# Fitting a nanobody to a DUF995 protein from Ralstonia

How do you grip a surface where charged and greasy groups sit side by side? The site considered here, on a DUF995 domain-containing protein from Ralstonia, mixes lysines and an aspartate with valine, proline, tryptophan and exposed backbone. A binder has to cover the nonpolar parts without leaving polar groups stranded away from water.

The target sequence is: MGVALLCVSTVAFAQSEFKHLSAAEIKKAIVGKKLTDGAHWSDKFMPDGTLESIMHGQVQNGRWSVRGGQLCMAYPERKKTAEECYEVWRRGQVLEYRRDGVGIAQGDLVNK

The starting binder, a 112-residue nanobody, is: EVQLVESGGGLVQAGGSLRLSCVASGITFSNAFLAWYRQPPGNERDWVATIFGDRTYYADSVKGRFTVSRDNAKNTLYLQMNSLEPEDTATYYCWDLDSDIWGQGTLVTVSS

Modelled complex:
């Protein structure tokens, strides 16, 4: 049973690590998908470059892009709108937004 | 510097077909997220279709009639438009998500 246990352990360690996504990998992961914690927020990335974010039950319409290897989001309806850009890290179907090495948000990719 | 140049627009009768081209420079074409938009007279730009890698996406209004494709050797994005309707009359633009650069547009007029 040692061989089967070693194989399971190896796969589990590989799946447990977050990988820093490249620009192409970010787009491949998110386009046509929704990222959500299942409870508090969601970001839906449409193929037309638009973004629908929900936070605290409030819908915010914006745009997404990938620049400098980062996911950038802008919401023109906000009073003081600056584009916010994040590194994207991935573990299986989990994505994490990071800024300056700090995890800002984490969510699951879903097809909705 | 990213540059996008559309061509192939013109006057066509309803039920006809037309193929638009967009020649791109200054981008890594094979991994580019490229889209077609259109702006009907007196209206806002509407998303038409997106190609990214081997994935394609279409607005509901053109699905089944329009086909987006590309030729990586020629750095050229295509939009094949079949079964054209007067409502398809618009200036058609290509767009690169990563650079947020638009082409100059090419006018398509569909007569009834």
């Amino acid at each position: 049973m040692g061989v089967a246990l070693l194989c399971v352990s190896t796969v589990a360690f590989a799946q447990s690590e977050f990988k820093h996504l490249s620009a192409a990998e970010i787009k491949k992961a998110i386009v046509g998908k929704k990222l959500t914690d299942g409870a508090h927020w969601s970001d839906k990335f449409m193929p037309d470059g638009t973004l629908e974010s929900i936070m605290h039950g409030q819908v915010q319409n914006g745009r997404w892009s990938v620049r400098g290897g980062q996911l950038c989001m802008a919401y023109p309806e906000r009073k003081k709108t600056a584009e916010e850009c994040y590194e994207v890290w991935r573990r299986g179907q989990v994505l994490e937004y990071r800024r300056d090495g700090v995890g800002i948000a984490q969510g699951d990719l879903v097809n909705k | 510097e990213v540059q996008l140049v559309e061509s192939g627009g013109g006057l066509v009768q309803a039920g006809g077909s037309l193929r638009l081209s967009c020649v791109a420079s200054g981008i890594t074409f094979s991994n580019a997220f490229l889209a077609w938009y259109r702006q009907p007279p007196g209206n806002e730009r509407d998303w038409v279709a997106t190609i990214f890698g081997d994935r394609t996406y279409y607005a509901d209004s053109v699905k089944g009639r329009f086909t987006v494709s590309r030729d990586n050797a020629k750095n050229t994005l295509y939009l094949q438009m079949n079964s054209l309707e007067p409502e398809d009359t618009a200036t058609y633009y290509c767009w690169d998500l990563d650079s947020d650069i638009w082409g100059q547009g090419t006018l398509v007029t569909v007569s009834s």

Residues are numbered sequentially along each chain, without an antibody numbering scheme. Every structure and outcome here is a model's prediction, unverified by experiment. Each candidate is made from, and compared with, the best binder so far, called the working design.

## Candidate 1: Y57R

The binder's Tyr57, in CDR2, rests against the target's Val31 and Pro47. Following Y57R, the binder is predicted to bind more weakly. The model finds no reliable pose, and the starting design stays. A flexible, charged arginine is probably a poor substitute for a flat ring over these nonpolar residues.

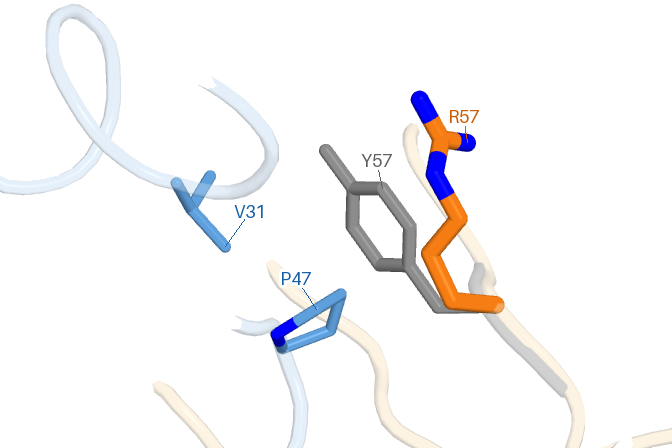
Y57R overlaid on the earlier pose near Val31 and Pro47, with the old side chain gray, the new one orange and target residues blue. Throughout, dashed lines are the polar contacts of just the one model drawn; the text goes by what most predictions agree on, which may be fewer bonds.

## Candidate 2: W95E

Trp95, in the binder's CDR3, lies against the target's Gly49. W95E likely makes a far looser binder than the working design and is discarded. No convincing complex emerges. Glutamate removes a broad ring and may bring negative charge too close to the target's Asp48.

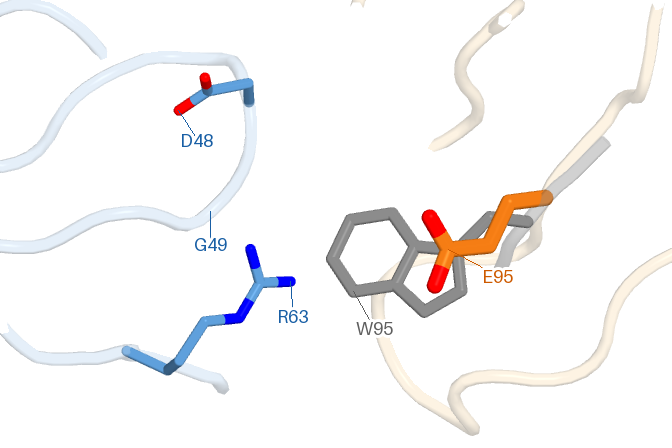
W95E with the target's Asp48, Gly49 and Arg63.

## Candidate 3: R55P

The binder's Arg55, in CDR2, hydrogen-bonds to the backbone of the target's Lys28. By the model's reckoning, R55P is a weaker binder, so arginine stays. The pose becomes uncertain. Proline cannot donate that bond, but it also restricts the backbone, and a distorted CDR2 loop may be the real cost.

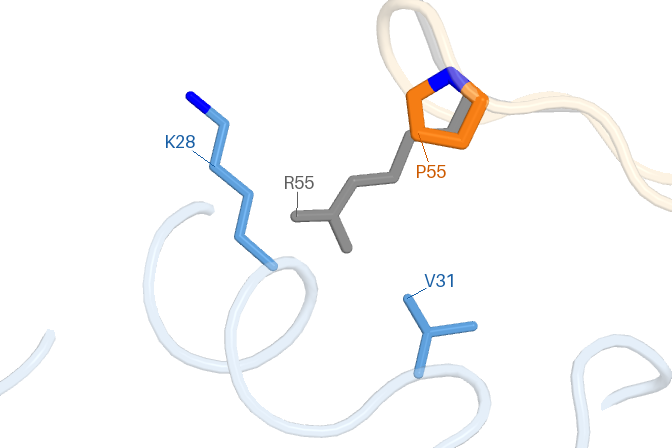
R55P with the target's Lys28 and Val31.

## Candidate 4: F33M and L97N

The binder's Phe33, in CDR1, touches the target's Lys27, Val31, Pro47 and Trp64, while Leu97, in CDR3, lies along the target's Trp64, Ser65 and Val66. Bearing F33M and L97N, the binder is expected to bind more strongly, and it becomes the working design.

Met33 keeps the same partners. Asn97 leaves Trp64, still touches Ser65 and hydrogen-bonds to the backbone of Val66. The binder's Thr50 and Arg55 also settle against the target's Pro47 and Lys28, respectively. Methionine's flexibility or the new bond could be helping, but neither replacement is tested alone.

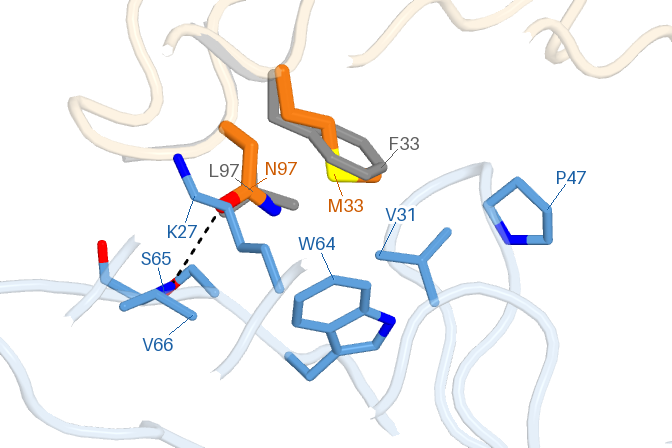
F33M and L97N with the target's Lys27, Val31, Pro47, Trp64, Ser65 and Val66.

## Candidate 5: N97F

The binder's Asn97 now touches the target's Ser65 and bonds to the Val66 backbone. Following N97F, predicted binding is stronger, and phenylalanine is carried forward.

The ring spans the target's Lys27, Trp64, Ser65 and Val66, and the binder's Phe52 picks up the target's Val31. The bond to Val66 goes, as does one from the binder's Asn31 backbone to the target's Lys27. Broad nonpolar coverage appears to be worth more here than those hydrogen bonds.

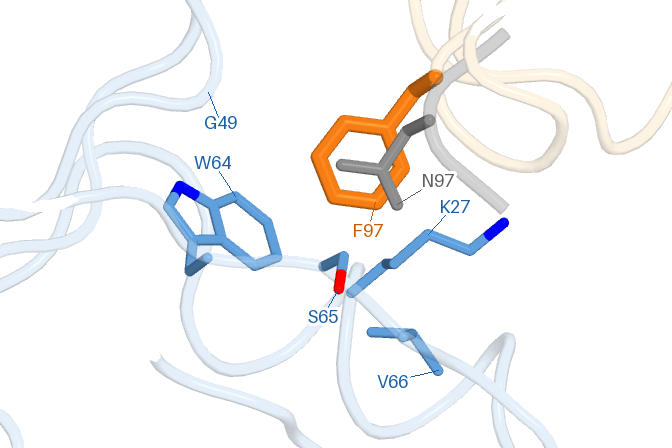
N97F with the target's Lys27, Trp64, Ser65 and Val66.

## Candidate 6: T50I

Thr50, in the binder's CDR2, both touches the target's Pro47 and hydrogen-bonds to its backbone. T50I likely loosens binding a great deal and is set aside. The model cannot place this variant with confidence. Isoleucine keeps threonine's branching but trades the hydroxyl for extra carbon, which plausibly crowds Pro47 and deprives its backbone of a partner.

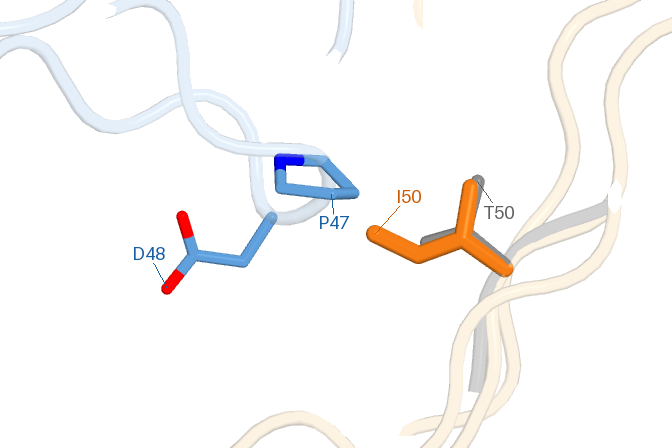
T50I overlaid on the earlier pose near the target's Pro47 and Asp48.

## Candidate 7: M33G

In the working design, the binder's Met33 contacts the target's Val31, Pro47 and Trp64. By the model's reckoning, M33G is a much weaker binder, and methionine remains. There is no dependable pose to inspect. Glycine presumably leaves a hole amid nonpolar residues that both phenylalanine and methionine can cover.

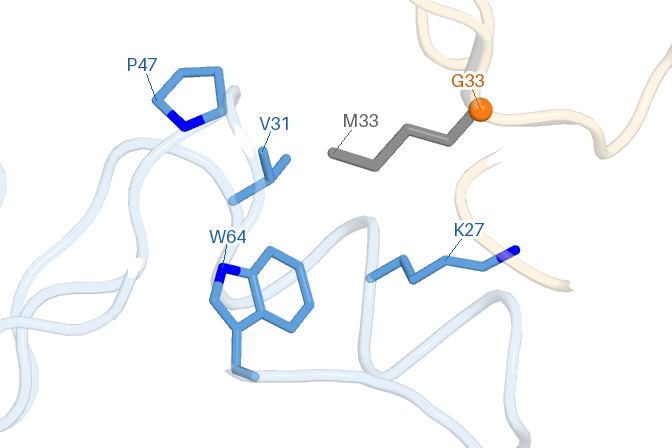
M33G overlaid on the earlier pose near the target's Lys27, Val31, Pro47 and Trp64.

## Candidate 8: F52G

The binder's Phe52, in CDR2, leans on the target's Lys27, Lys28 and Val31. Bearing F52G, the binder is predicted to bind far less strongly, so the working design stands. No trustworthy pose is found. Lysine has a long hydrocarbon stem beneath its charge, and removing the ring probably uncovers those stems along with the valine.

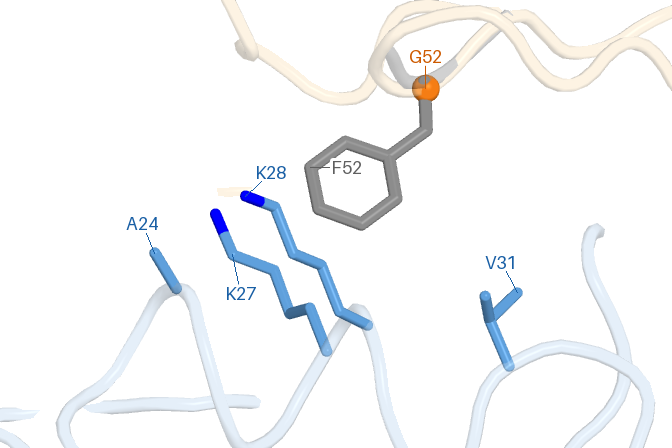
F52G overlaid on the earlier pose near the target's Ala24, Lys27, Lys28 and Val31.

## Candidate 9: F52Y

This replacement adds a hydroxyl to the same binder ring, which sits against the target's Lys27, Lys28 and Val31. Following F52Y, modelled binding is much weaker, and Phe52 is kept.

Tyr52 retains those partners and adds a hydrogen bond to the backbone of the target's Ala24, while the binder's Arg55 stops packing against Lys28. These contacts do not explain so large a drop. A new hydrogen bond alone is no evidence of a better design.

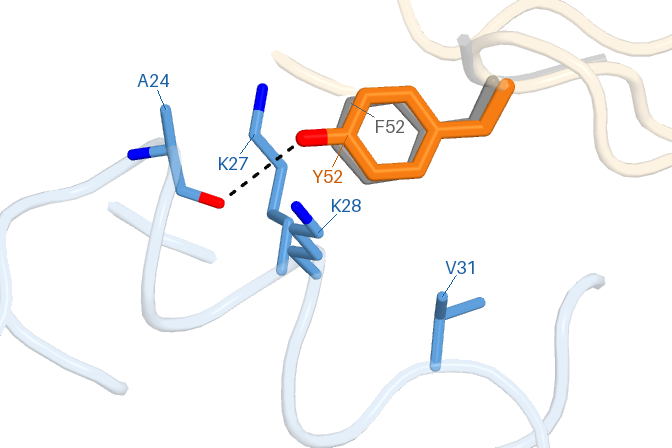
F52Y with the target's Ala24, Lys27, Lys28 and Val31.

## Candidate 10: W95F

The binder's Trp95 now only grazes the target's Asp48, Gly49 and Arg63. W95F likely makes the binder far looser than the working design and is dropped.

Phe95 has no consistent contact with the target. The binder's Phe97 gains the target's Asp48 but loses Lys27 and Trp64, and the binder's Phe52 loses Val31. Tryptophan may therefore act as a brace that positions its neighbors, a job that neither a smaller ring nor glutamate seems able to do.

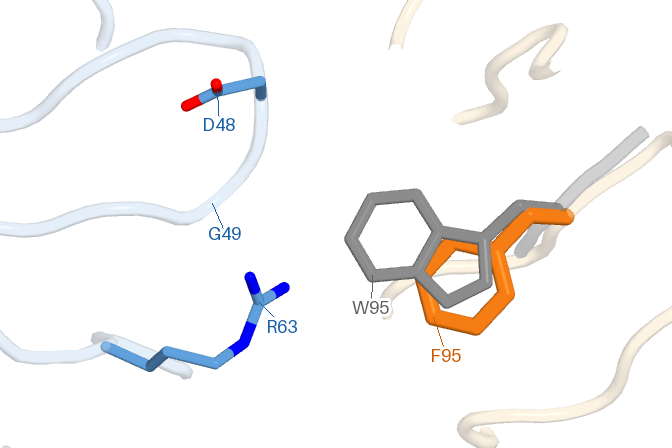
W95F with the target's Asp48, Gly49 and Arg63.

## Candidate 11: Y57W

The binder's Tyr57 still lies over the target's Val31 and Pro47. By the model's reckoning, Y57W is a stronger binder, and it takes over as the working design.

Trp57 covers the same residues, while the binder's Arg55 leaves the target's Lys28 and hydrogen-bonds to the Val31 backbone. The larger ring probably buries this nonpolar patch more fully, which also fits the poor result with arginine at position 57.

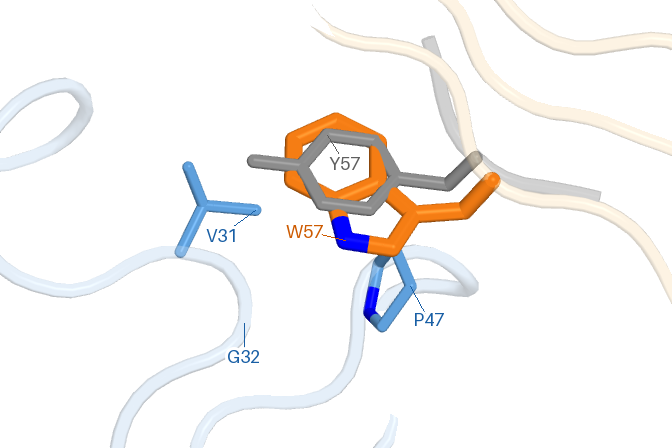
Y57W with the target's Val31, Gly32 and Pro47.

## Candidate 12: D98L

Asp98, in the binder's CDR3, sits against the target's Lys27 and forms a salt bridge with it. Bearing D98L, the binder is expected to bind much less strongly, so aspartate stays.

The nanobody adopts a different pose, with Leu98 against the target's Gly103, Ile104, Ala105 and Gln106. The charge pair likely helps fix the binder's position, and the new contacts apparently do not make up for its loss.

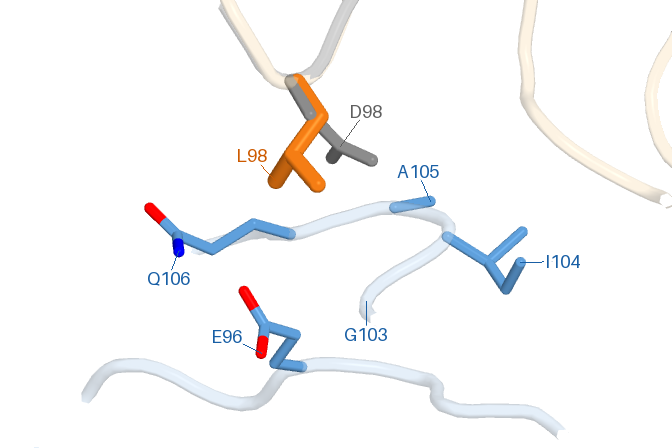
D98L with the two binders overlaid near the target's Gly103, Ile104, Ala105 and Gln106.

## Candidate 13: R55K and F97W

The binder's Arg55 bonds to the backbone of the target's Val31, and Phe97 covers the target's Lys27, Trp64, Ser65 and Val66. Following R55K and F97W, predicted binding is far weaker, and neither is kept. The model offers no secure pose. Tryptophan may be too bulky at position 97, or lysine may suit position 55 poorly, but the paired change cannot separate these explanations.

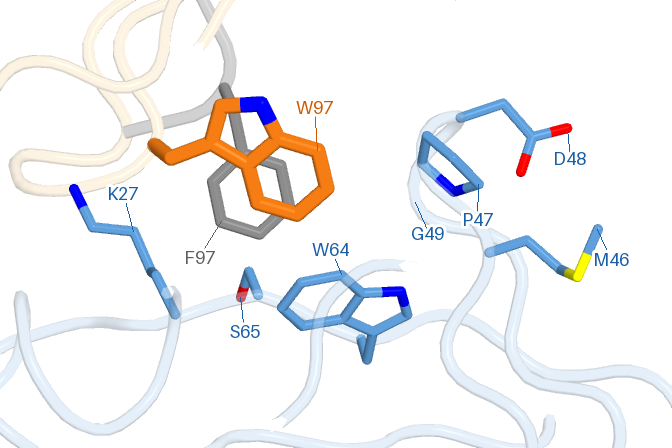
F97W with the target's Lys27, Pro47, Asp48, Trp64 and Ser65.

## Candidate 14: R55A

Here the binder's Arg55, with its bond to the target's Val31 backbone, is changed alone. R55A likely leaves the binder neither appreciably tighter nor looser, and the working design keeps arginine.

Ala55 makes no lasting target contact, so the hydrogen bond seems dispensable. This suggests that proline's earlier cost came from loop geometry. It also shifts suspicion toward F97W in the previous candidate, without proving the case.

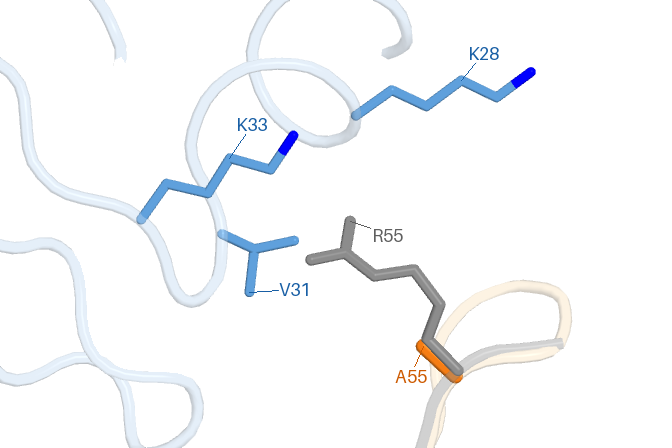
R55A with the target's Lys28, Val31 and Lys33.

## Candidate 15: M33W and W57Y

The binder's Met33 and Trp57 both touch the target's Val31 and Pro47, and Met33 also reaches Trp64. By the model's reckoning, the variant with M33W and W57Y is a much weaker binder, and it is discarded.

Its placement is uncertain. W57Y undoes an earlier gain, but designs with Tyr57 have held a pose before. Crowding by Trp33 is thus a reasonable suspect, although that replacement is not tested alone.

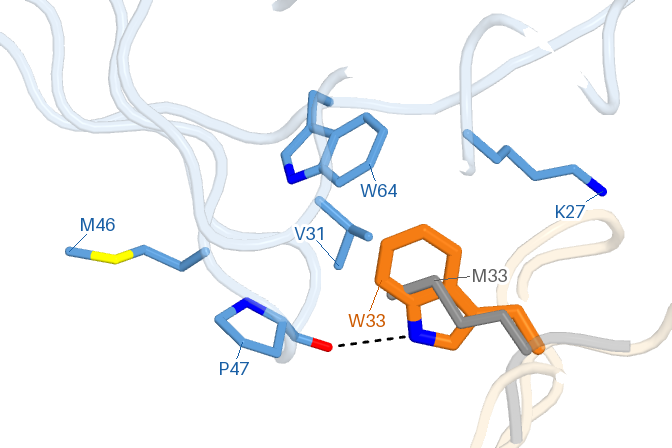
M33W with the target's Lys27, Val31, Pro47 and Trp64.

## Candidate 16: F52Q

The binder's Phe52 continues to cover the target's Lys27, Lys28 and Val31. Bearing F52Q, the binder is predicted to bind far less strongly, so phenylalanine stays. No reliable complex appears. Together with the glycine and tyrosine results, this suggests a spot that needs nonpolar bulk and tolerates a polar tip poorly.

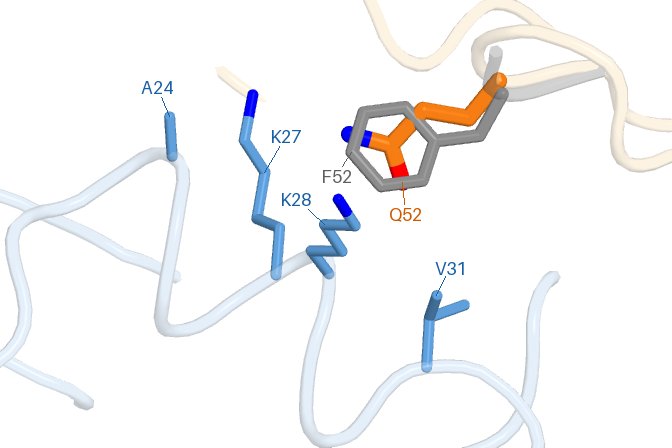
F52Q overlaid on the earlier pose near the target's Ala24, Lys27, Lys28 and Val31.

## What this target wants from a binder

The best design is candidate 11, carrying F33M, Y57W and L97F relative to the start. It is predicted to bind far more strongly than the starting nanobody, and the model is confident of its interface.

Its sequence is: EVQLVESGGGLVQAGGSLRLSCVASGITFSNAMLAWYRQPPGNERDWVATIFGDRTWYADSVKGRFTVSRDNAKNTLYLQMNSLEPEDTATYYCWDFDSDIWGQGTLVTVSS

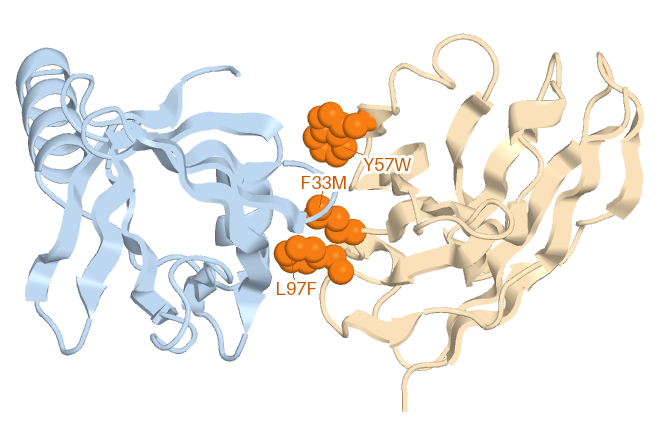
The final complex, with the target pale blue, the binder pale orange and side chains that differ from the start as orange spheres.

The predictions favor well-fitted nonpolar side chains over the target's Val31, Pro47, Trp64 and lysine stems. On the binder, that means methionine at 33, phenylalanine at 52 and 97, and tryptophan at 57. Trp95 is favored too, probably as a support, despite its modest contact with the target's Asp48.

They also favor specific polar anchors: the binder's Thr50 for the target's Pro47 backbone, and Asp98 for the target's Lys27. The binder's framework residues Tyr37, bonded to the target's Asp48 backbone, and Trp47, against Pro47 and Asp48, contribute contacts but are never varied. Position 55 accepts alanine about as well as arginine.

The computed results argue against glycine at binder positions 33 or 52, polar tips at 52, arginine at 57, proline at 55, a smaller residue at 95 and greasy replacements for the polar anchors. Tryptophan at 33 or 97 is also suspect, though it appears only in paired replacements.